Designing a minibinder against a hydrocarbon binding protein from Bacillaceae

This site on a Bacillaceae hydrocarbon binding protein posed a problem of mixed chemistry. Leucine, isoleucine and aromatic side chains lay among acidic and basic ones, across helices, strands and loops. A partner had to cover the greasy parts without leaving nearby charges stranded from water.

The target sequence was: MENVESGEIEMEQHENIQQSEEKATKETPPAGGVPVFGYELLKNILLPELLGKEERNILYWAGRSLARKFPLSSTDELIHFFAEAGWGSLIIAEMNKNEMILELSSPLIDKRFELQENPTFGLEAGFIAEQVQNQRKCISETYETVKRKNKIQFTVQWDRKDETSTEKLA

The starting binder, 81 residues in two helices, was: MAELIMAILELLDRLYEDFYEDQKKSLRFLERRARRRGASKKEEKFIELRRRRLEEFKKAIKSMRERLSKILERLRRRRRR

Modelled complex:
């Protein structure tokens, strides 16, 4: 089922708004949730310092490996995963013959740019690449670009099926 | 801090042992197929890109393992009496 719930995050009901707050009077404390500052400290400050110059490289492949643990069947499921993992709101900006362009944003990403000089998004890029590779059965790679207003654009590209029909790549 | 470092080391081990080797097999399959039937310029460039990323990844894992293990060792020594 395709996930068109961009508006869901705003008002209707979503893990972002809803999991944390609306359905969490007290009976649904963040299910496996972590205080936002602790999440930010771990993912966006401490981990990058520990990984250093290799952060983006390692995280790209870690994201690809993570995708194998959470195989997703569609772009809608990918969008849902991003929201559930706290990675942000992902939307499809463009779809072409050999590439797809996704845009990512969230208040947490806004905060990252306030607190950090050069945030990286290799984990997200690798996760997207592996999911697309599995879904399309084509060698796929993703790269990211920071756009205005702290939006992250992911460009995922793949070889056409008839040129890279190697089924063992999935 | 020590718990975080241990978790990262476990992740690096899993990336190396379970995922990296599998991706290497996939690359070797692509290379053998290209040798057998020839490869277009686009196909050659994709194979080259994957090869370079995998080589860089292997070096990065090894470097990070060494660095993080040393940090963890120092933290563990400070706990002993």
């Amino acid at each position: 089922m395709e996930n068109v719930e961009s508006g869901e995050i705003e008002m209707e009901q979503h893990e972002n708004i809803q999991q944390s707050e609306e359905k969490a009077t007290k009976e649904t404390p963040p299910a496996g949730g972590v205080p936002v500052f602790g999440y930010e400290l771990l993912k966006n400050i401490l981990l990058p310092e520990l990984l250093g110059k290799e952060e983006r490289n390692i995280l790209y492949w870690a994201g690809r490996s993570l995708a194998r643990k959470f195989p997703l069947s569609s772009t809608d499921e990918l969008i849902h995963f991003f929201a559930e993992a706290g990675w942000g709101s992902l939307i499809i900006a463009e779809m072409n013959k050999n590439e797809m362009i996704l845009e990512l944003s969230s208040p947490l990403i806004d905060k990252r740019f306030e607190l950090q000089e050069n945030p990286t998004f290799g984990l997200e890029a690798g996760f997207i690449a592996e999911q697309v590779q599995n879904q399309r059965k084509c060698i796929s790679e993703t790269y990211e670009t920071v756009k205005r207003k702290n939006k992250i654009q992911f460009t995922v590209q793949w070889d056409r099926k008839d040129e890279t029909s190697t089924e063992k790549l999935a | 801090m020590a718990e975080l470092i241990m978790a990262i080391l476990e992740l690096l081990d899993r990336l190396y042992e379970d995922f990296y080797e599998d991706q290497k097999k996939s690359l070797r399959f692509l290379e053998r197929r290209a040798r057998r039937r020839g490869a277009s310029k686009k196909e050659e460039k994709f194979i080259e890109l994957r090869r370079r990323r995998l080589e860089e990844f292997k070096k990065a894992i090894k470097s990070m393992r060494e660095r993080l293990s040393k940090i963890l060792e120092r933290l563990r020594r400070r706990r002993r009496r």

All structures and binding changes here were computational predictions, and none was checked by measurement.

Round 1 introduced E56P, which was predicted to make the binder looser than the starting design. The binder's Glu56 had no lasting contact with the target, yet with proline there no reliable bound structure emerged. Proline lacks the backbone NH needed for helical hydrogen bonding, so it probably disturbed the second helix. The mutation was dropped.

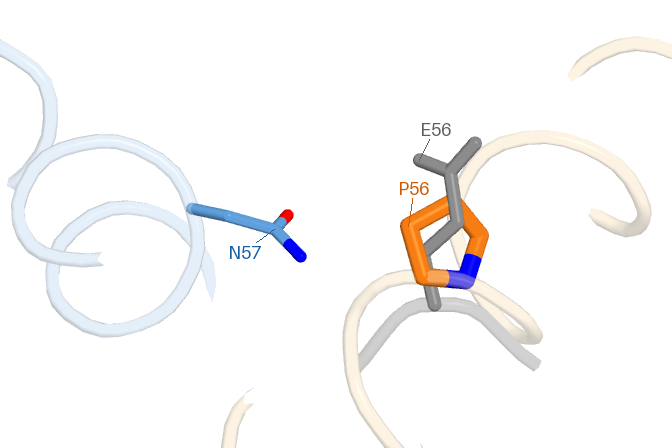
E56P beside target Asn57, with the old side chain gray, the new one orange and target residues blue, as in the other close-ups. These views use one predicted model apiece and draw its polar contacts as dashes; the text goes by what most predictions agree on, which may be fewer bonds.

In round 2, D13N was expected to leave the binder sticking much as before. Neither aspartate nor asparagine touched the target steadily, which likely made the charge dispensable. The binder's Tyr16 and Arg50 picked up contacts without evident benefit, and the starting design stayed.

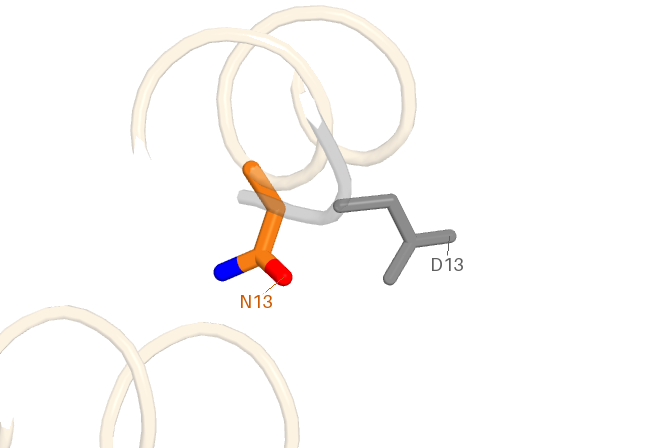
D13N, with the old binder laid onto the new pose and no target residue near enough to draw.

Round 3 paired A60S with R67Y, and this variant was predicted to bind more avidly than the starting design. The binder's Ala60 had rested against target Glu54 and Ile58. Serine preserved that fit and added hydrogen bonds to target Glu54 and Asn57. The binder's Arg67 had hydrogen-bonded to the backbone of target Glu49 and Leu50, whereas tyrosine only grazed Leu50. The new hydroxyl at position 60 offered a plausible explanation, but neither mutation was tested alone. Both were carried forward.

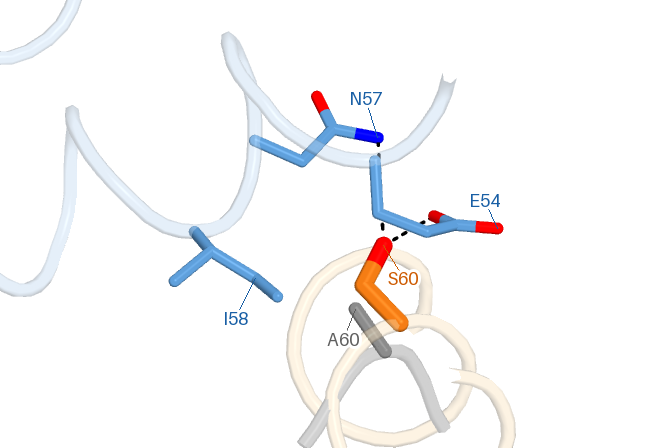
A60S with target Glu54, Asn57 and Ile58.

Round 4 combined L4F and R53A, which in the prediction made a much looser binder than the best design so far. The binder's Leu4 had touched target Leu46 and Leu50. Its Arg53 had lain against target Tyr60 and Trp61, formed a salt bridge with Glu141, and hydrogen-bonded to Tyr60 and the Thr142 backbone. Alanine could replace little of this, and no credible complex was found. Phenylalanine may also have contributed, and both mutations were discarded.

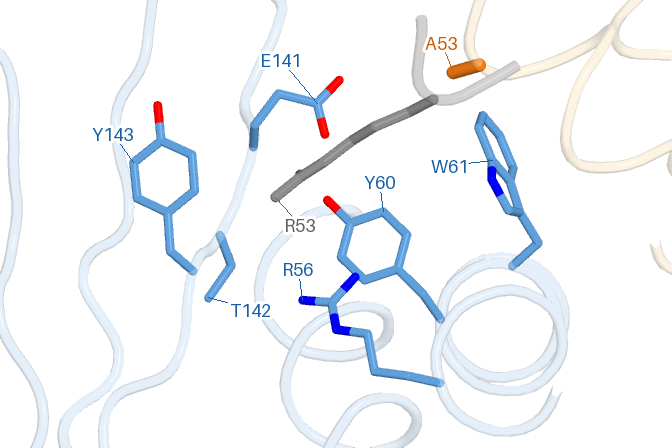
R53A among target Arg56, Tyr60, Trp61, Glu141, Thr142 and Tyr143.

In round 5, K42D was computed to make the binder stick less tightly. The binder's Lys42 had only brushed target Asn98 and Trp158, but aspartate placed a negative charge near target Asp159. The binder's Arg50 also lost contacts with target Ile139 and Ser140. Repulsion between the acids was a reasonable explanation, and lysine stayed.

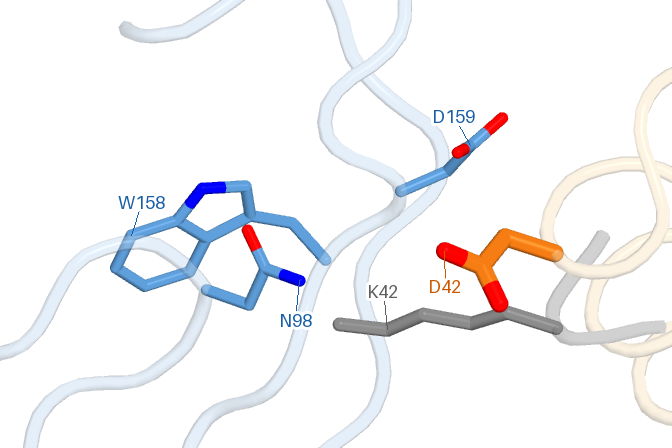
K42D near target Asn98, Trp158 and Asp159.

The round 6 variant, L15F with F19L, was expected to bind less avidly than the best design so far. Binder position 15 touched target Ala62 with either side chain. At position 19, phenylalanine had reached target Trp61, Arg64, Ser65 and Arg68, while leucine reached only Trp61 and Ser65. The binder shifted, and its Leu4 and Ile8 came away from target Leu50. Extra bulk at 15, the missing ring at 19, or both could have been responsible. Neither was kept.

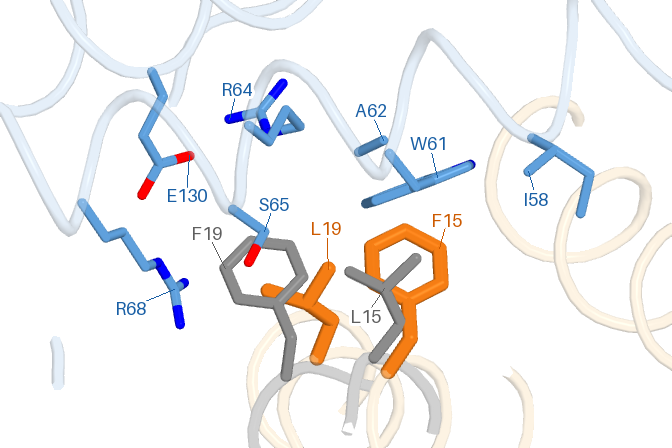
L15F and F19L with target residues including Trp61, Ala62, Arg64, Ser65 and Arg68.

Round 7 brought L30I and Y67W, together predicted to loosen binding. The binder's Leu30 had lightly touched target Ile139 and Asp162, and isoleucine settled more firmly against Ile139. Tryptophan at binder position 67 skimmed target Leu50, just as tyrosine had. These contacts did not explain the decline, and the pair was set aside.

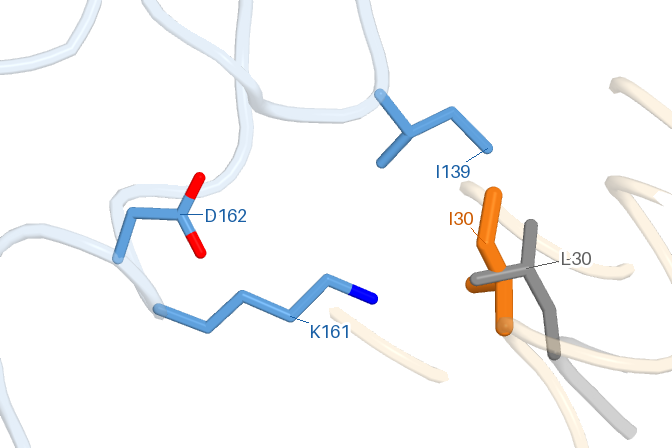
L30I near target Ile139, Lys161 and Asp162.

In round 8, L15E and R53L made the modelled binder stick far less tightly, with no dependable bound structure. Glutamate brought a charge to where the binder's Leu15 had covered target Ala62. Leucine at position 53 offered a greasy surface but none of arginine's polar bonds to target Tyr60, Glu141 and Thr142. As in round 4, the removal of Arg53 was suspect but not isolated. Both mutations were rejected.

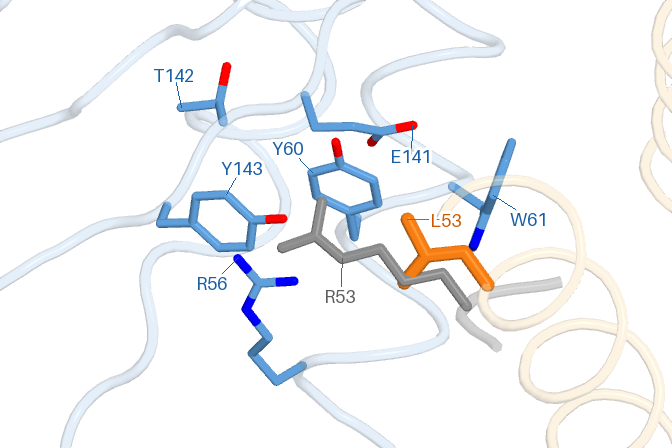
R53L among target Arg56, Tyr60, Trp61, Glu141, Thr142 and Tyr143.

Round 9 tested F19H, a variant predicted to bind more avidly than the best design so far. The binder's Phe19 had offered only nonpolar contact to target Trp61, Arg64, Ser65 and Arg68. Histidine still lay against Trp61 and Arg64, and it hydrogen-bonded to Ser65 and Arg68. A flat ring with polar nitrogens apparently suited this partly polar patch. Elsewhere, the binder's Arg33 gained a salt bridge to target Asp159, while its Arg50 lost several contacts. F19H was carried forward.

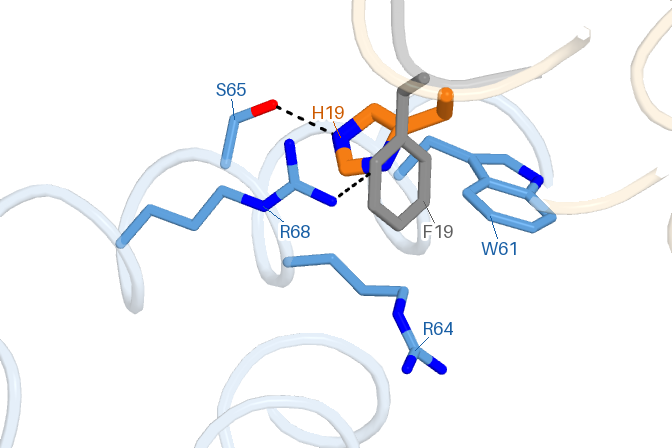
F19H with target Trp61, Arg64, Ser65 and Arg68, the old binder laid onto the new pose.

In round 10, L68V was computed to give a looser binder. The binder's Leu68 had just reached target Leu50, and the shorter valine made no steady contact. That small loss, or valine's poorer tendency to form helices, may have mattered. Leucine remained.

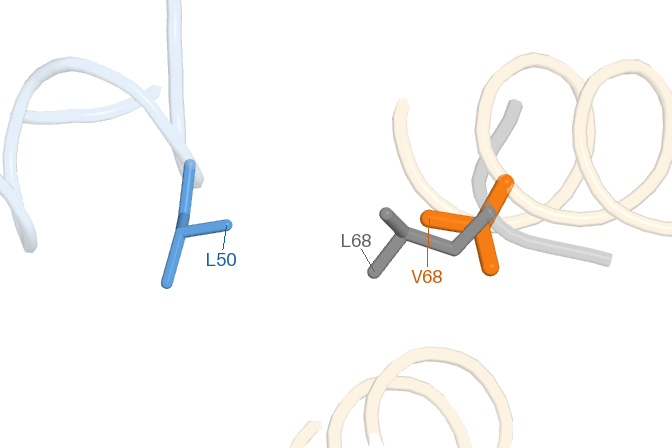
L68V beside target Leu50.

Round 11 made I61L, which was expected to leave the binder sticking less tightly. Both isomers leaned on target Ile58, so the contacts gave no clear reason, though their different branching may have altered the fit. The binder kept Ile61.

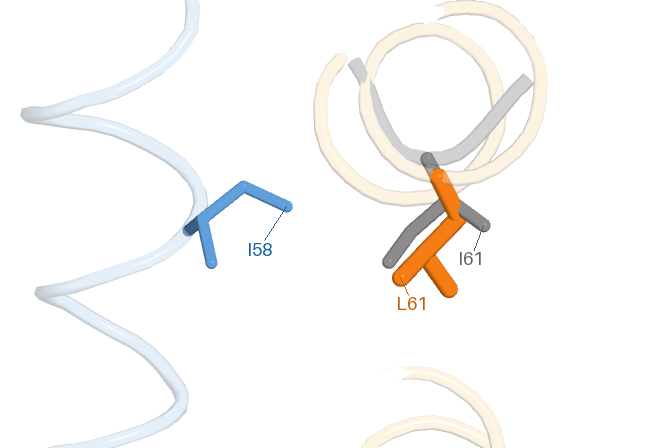
I61L beside target Ile58.

The round 12 variant, L49R with F57R, was predicted to bind far less avidly than the best design so far. The binder's Leu49 had lain against target Glu141, and its Phe57 against target Trp61. With two arginines, no trustworthy complex emerged. Although arginine might have paired with Glu141, replacing two hydrophobic side chains with charges probably disrupted packing. Their separate effects were unknown, and both were dropped.

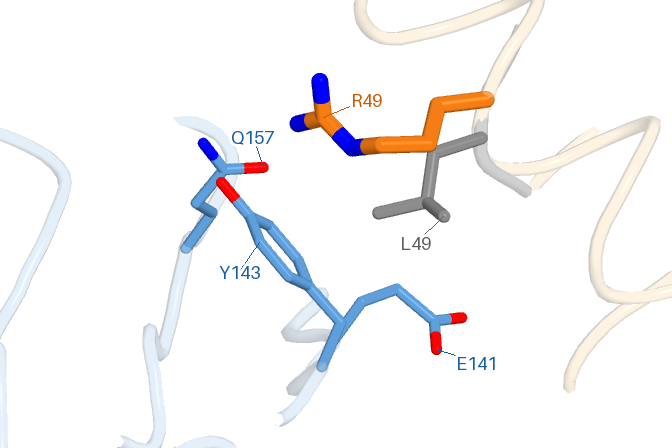
L49R near target Glu141, Tyr143 and Gln157, with the variant laid onto the earlier design's pose.

In round 13, F46Y made the binder looser in the prediction. The binder's Phe46 had nestled among target Ile139, Ser140, Glu141, Gln157, Trp158 and Asp159. Tyrosine hydrogen-bonded to the Ile139 backbone but stayed packed only against Trp158 and Asp159. The binder's Leu30 also left target Ile139 and Asp159, while new contacts formed with target Asp162. The hydroxyl seemed to cost more in fit than its hydrogen bond repaid, and phenylalanine stayed.

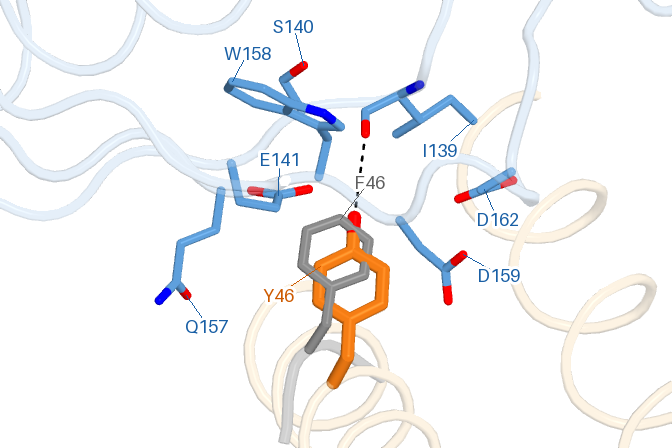
F46Y among target Ile139, Ser140, Glu141, Gln157, Trp158, Asp159 and Asp162.

Round 14 joined L4F with E56T, and the binder was computed to stick far less tightly. Phenylalanine at binder position 4 touched target Leu46 as well as Leu50, and threonine pressed on target Asn57, which glutamate had hardly reached. However, the binder's Ile8 lost target Leu50, its His19 lost the hydrogen bond to target Ser65, and its Leu30 lost target Asp159. The larger ring may have nudged the first helix away, or threonine may have strained the second. Neither mutation was kept.

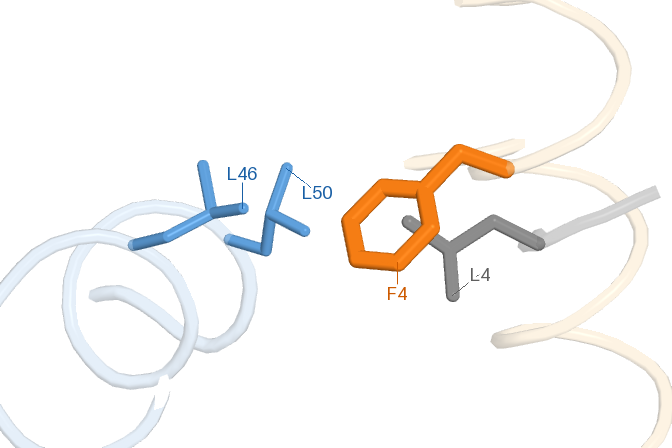
L4F beside target Leu46 and Leu50.

The round 15 variant, S60N, was expected to bind much less avidly than the best design so far. The binder's Ser60 had hydrogen-bonded to target Glu54 and Asn57 while fitting against Ile58. Asparagine kept only a packing contact with Glu54. Polarity alone was evidently insufficient, perhaps because the larger amide could not take the hydroxyl's place. Serine remained.

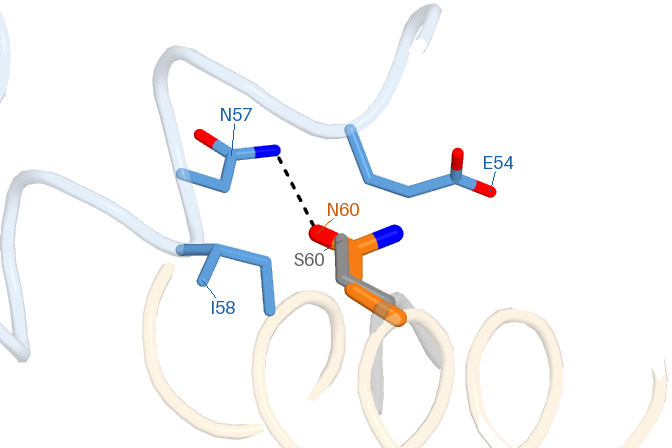
S60N with target Glu54, Asn57 and Ile58.

In round 16, L12V was predicted to make a tighter binder than the best design so far. The binder's Leu12 had touched target Ile58, whereas valine had no steady target contact. The binder's Ile61 also lost target Ile58, and its Leu30 lost target Asp159. These losses did not account for the gain, although relief of crowding was possible. L12V was kept.

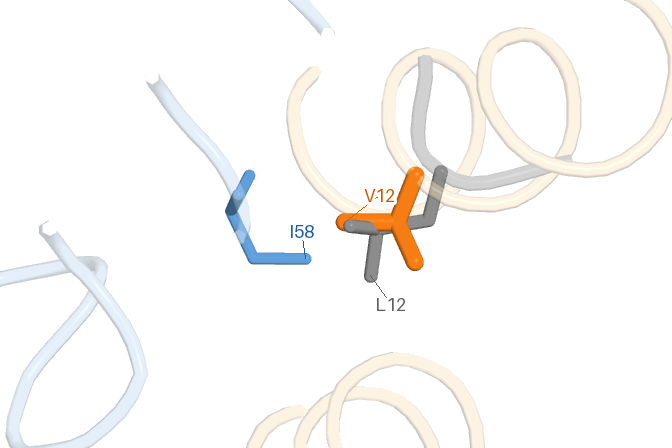
L12V near target Ile58.

The best design overall carried L12V, F19H, A60S and R67Y, and was predicted to bind far better than the starting design.

Its sequence was: MAELIMAILELVDRLYEDHYEDQKKSLRFLERRARRRGASKKEEKFIELRRRRLEEFKKSIKSMREYLSKILERLRRRRRR

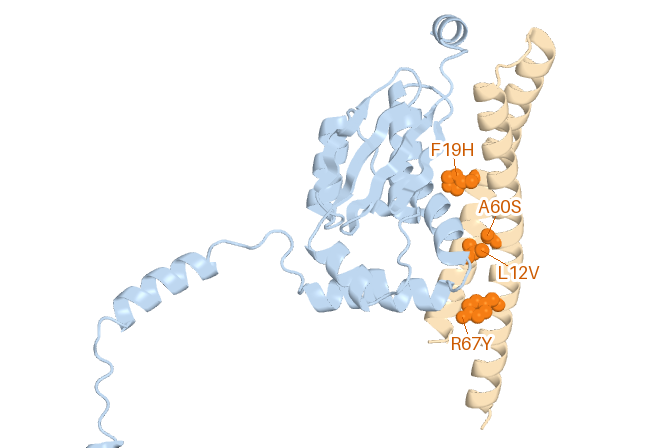
The final complex, with the target pale blue, the binder pale orange and side chains that differ from the start as orange spheres.

The predictions favored binder side chains that combined a close fit with well-placed polar groups. These were a small hydroxyl at position 60 for target Glu54 and Asn57, and histidine at 19 for target Trp61, Ser65 and Arg68. Arginine at 53 linked target Tyr60 and Trp61 to Glu141, though its importance was inferred only from paired mutations. The favored nonpolar contacts came from the binder's Phe46 near target Ile139 and Trp158, its Phe57 on target Trp61, its Leu15 on target Ala62, and its Leu4 and Ile8 on target Leu50. Valine was preferred to leucine at binder position 12, while isoleucine at 61 and leucine at 68 were better retained.

The predictions argued against proline within the second helix, an acid at 42 facing target Asp159, tyrosine at 46 and asparagine at 60. Less certainly, since these came in pairs, they also disfavored a ring at position 4 and charges in place of the binder's hydrophobic contact residues.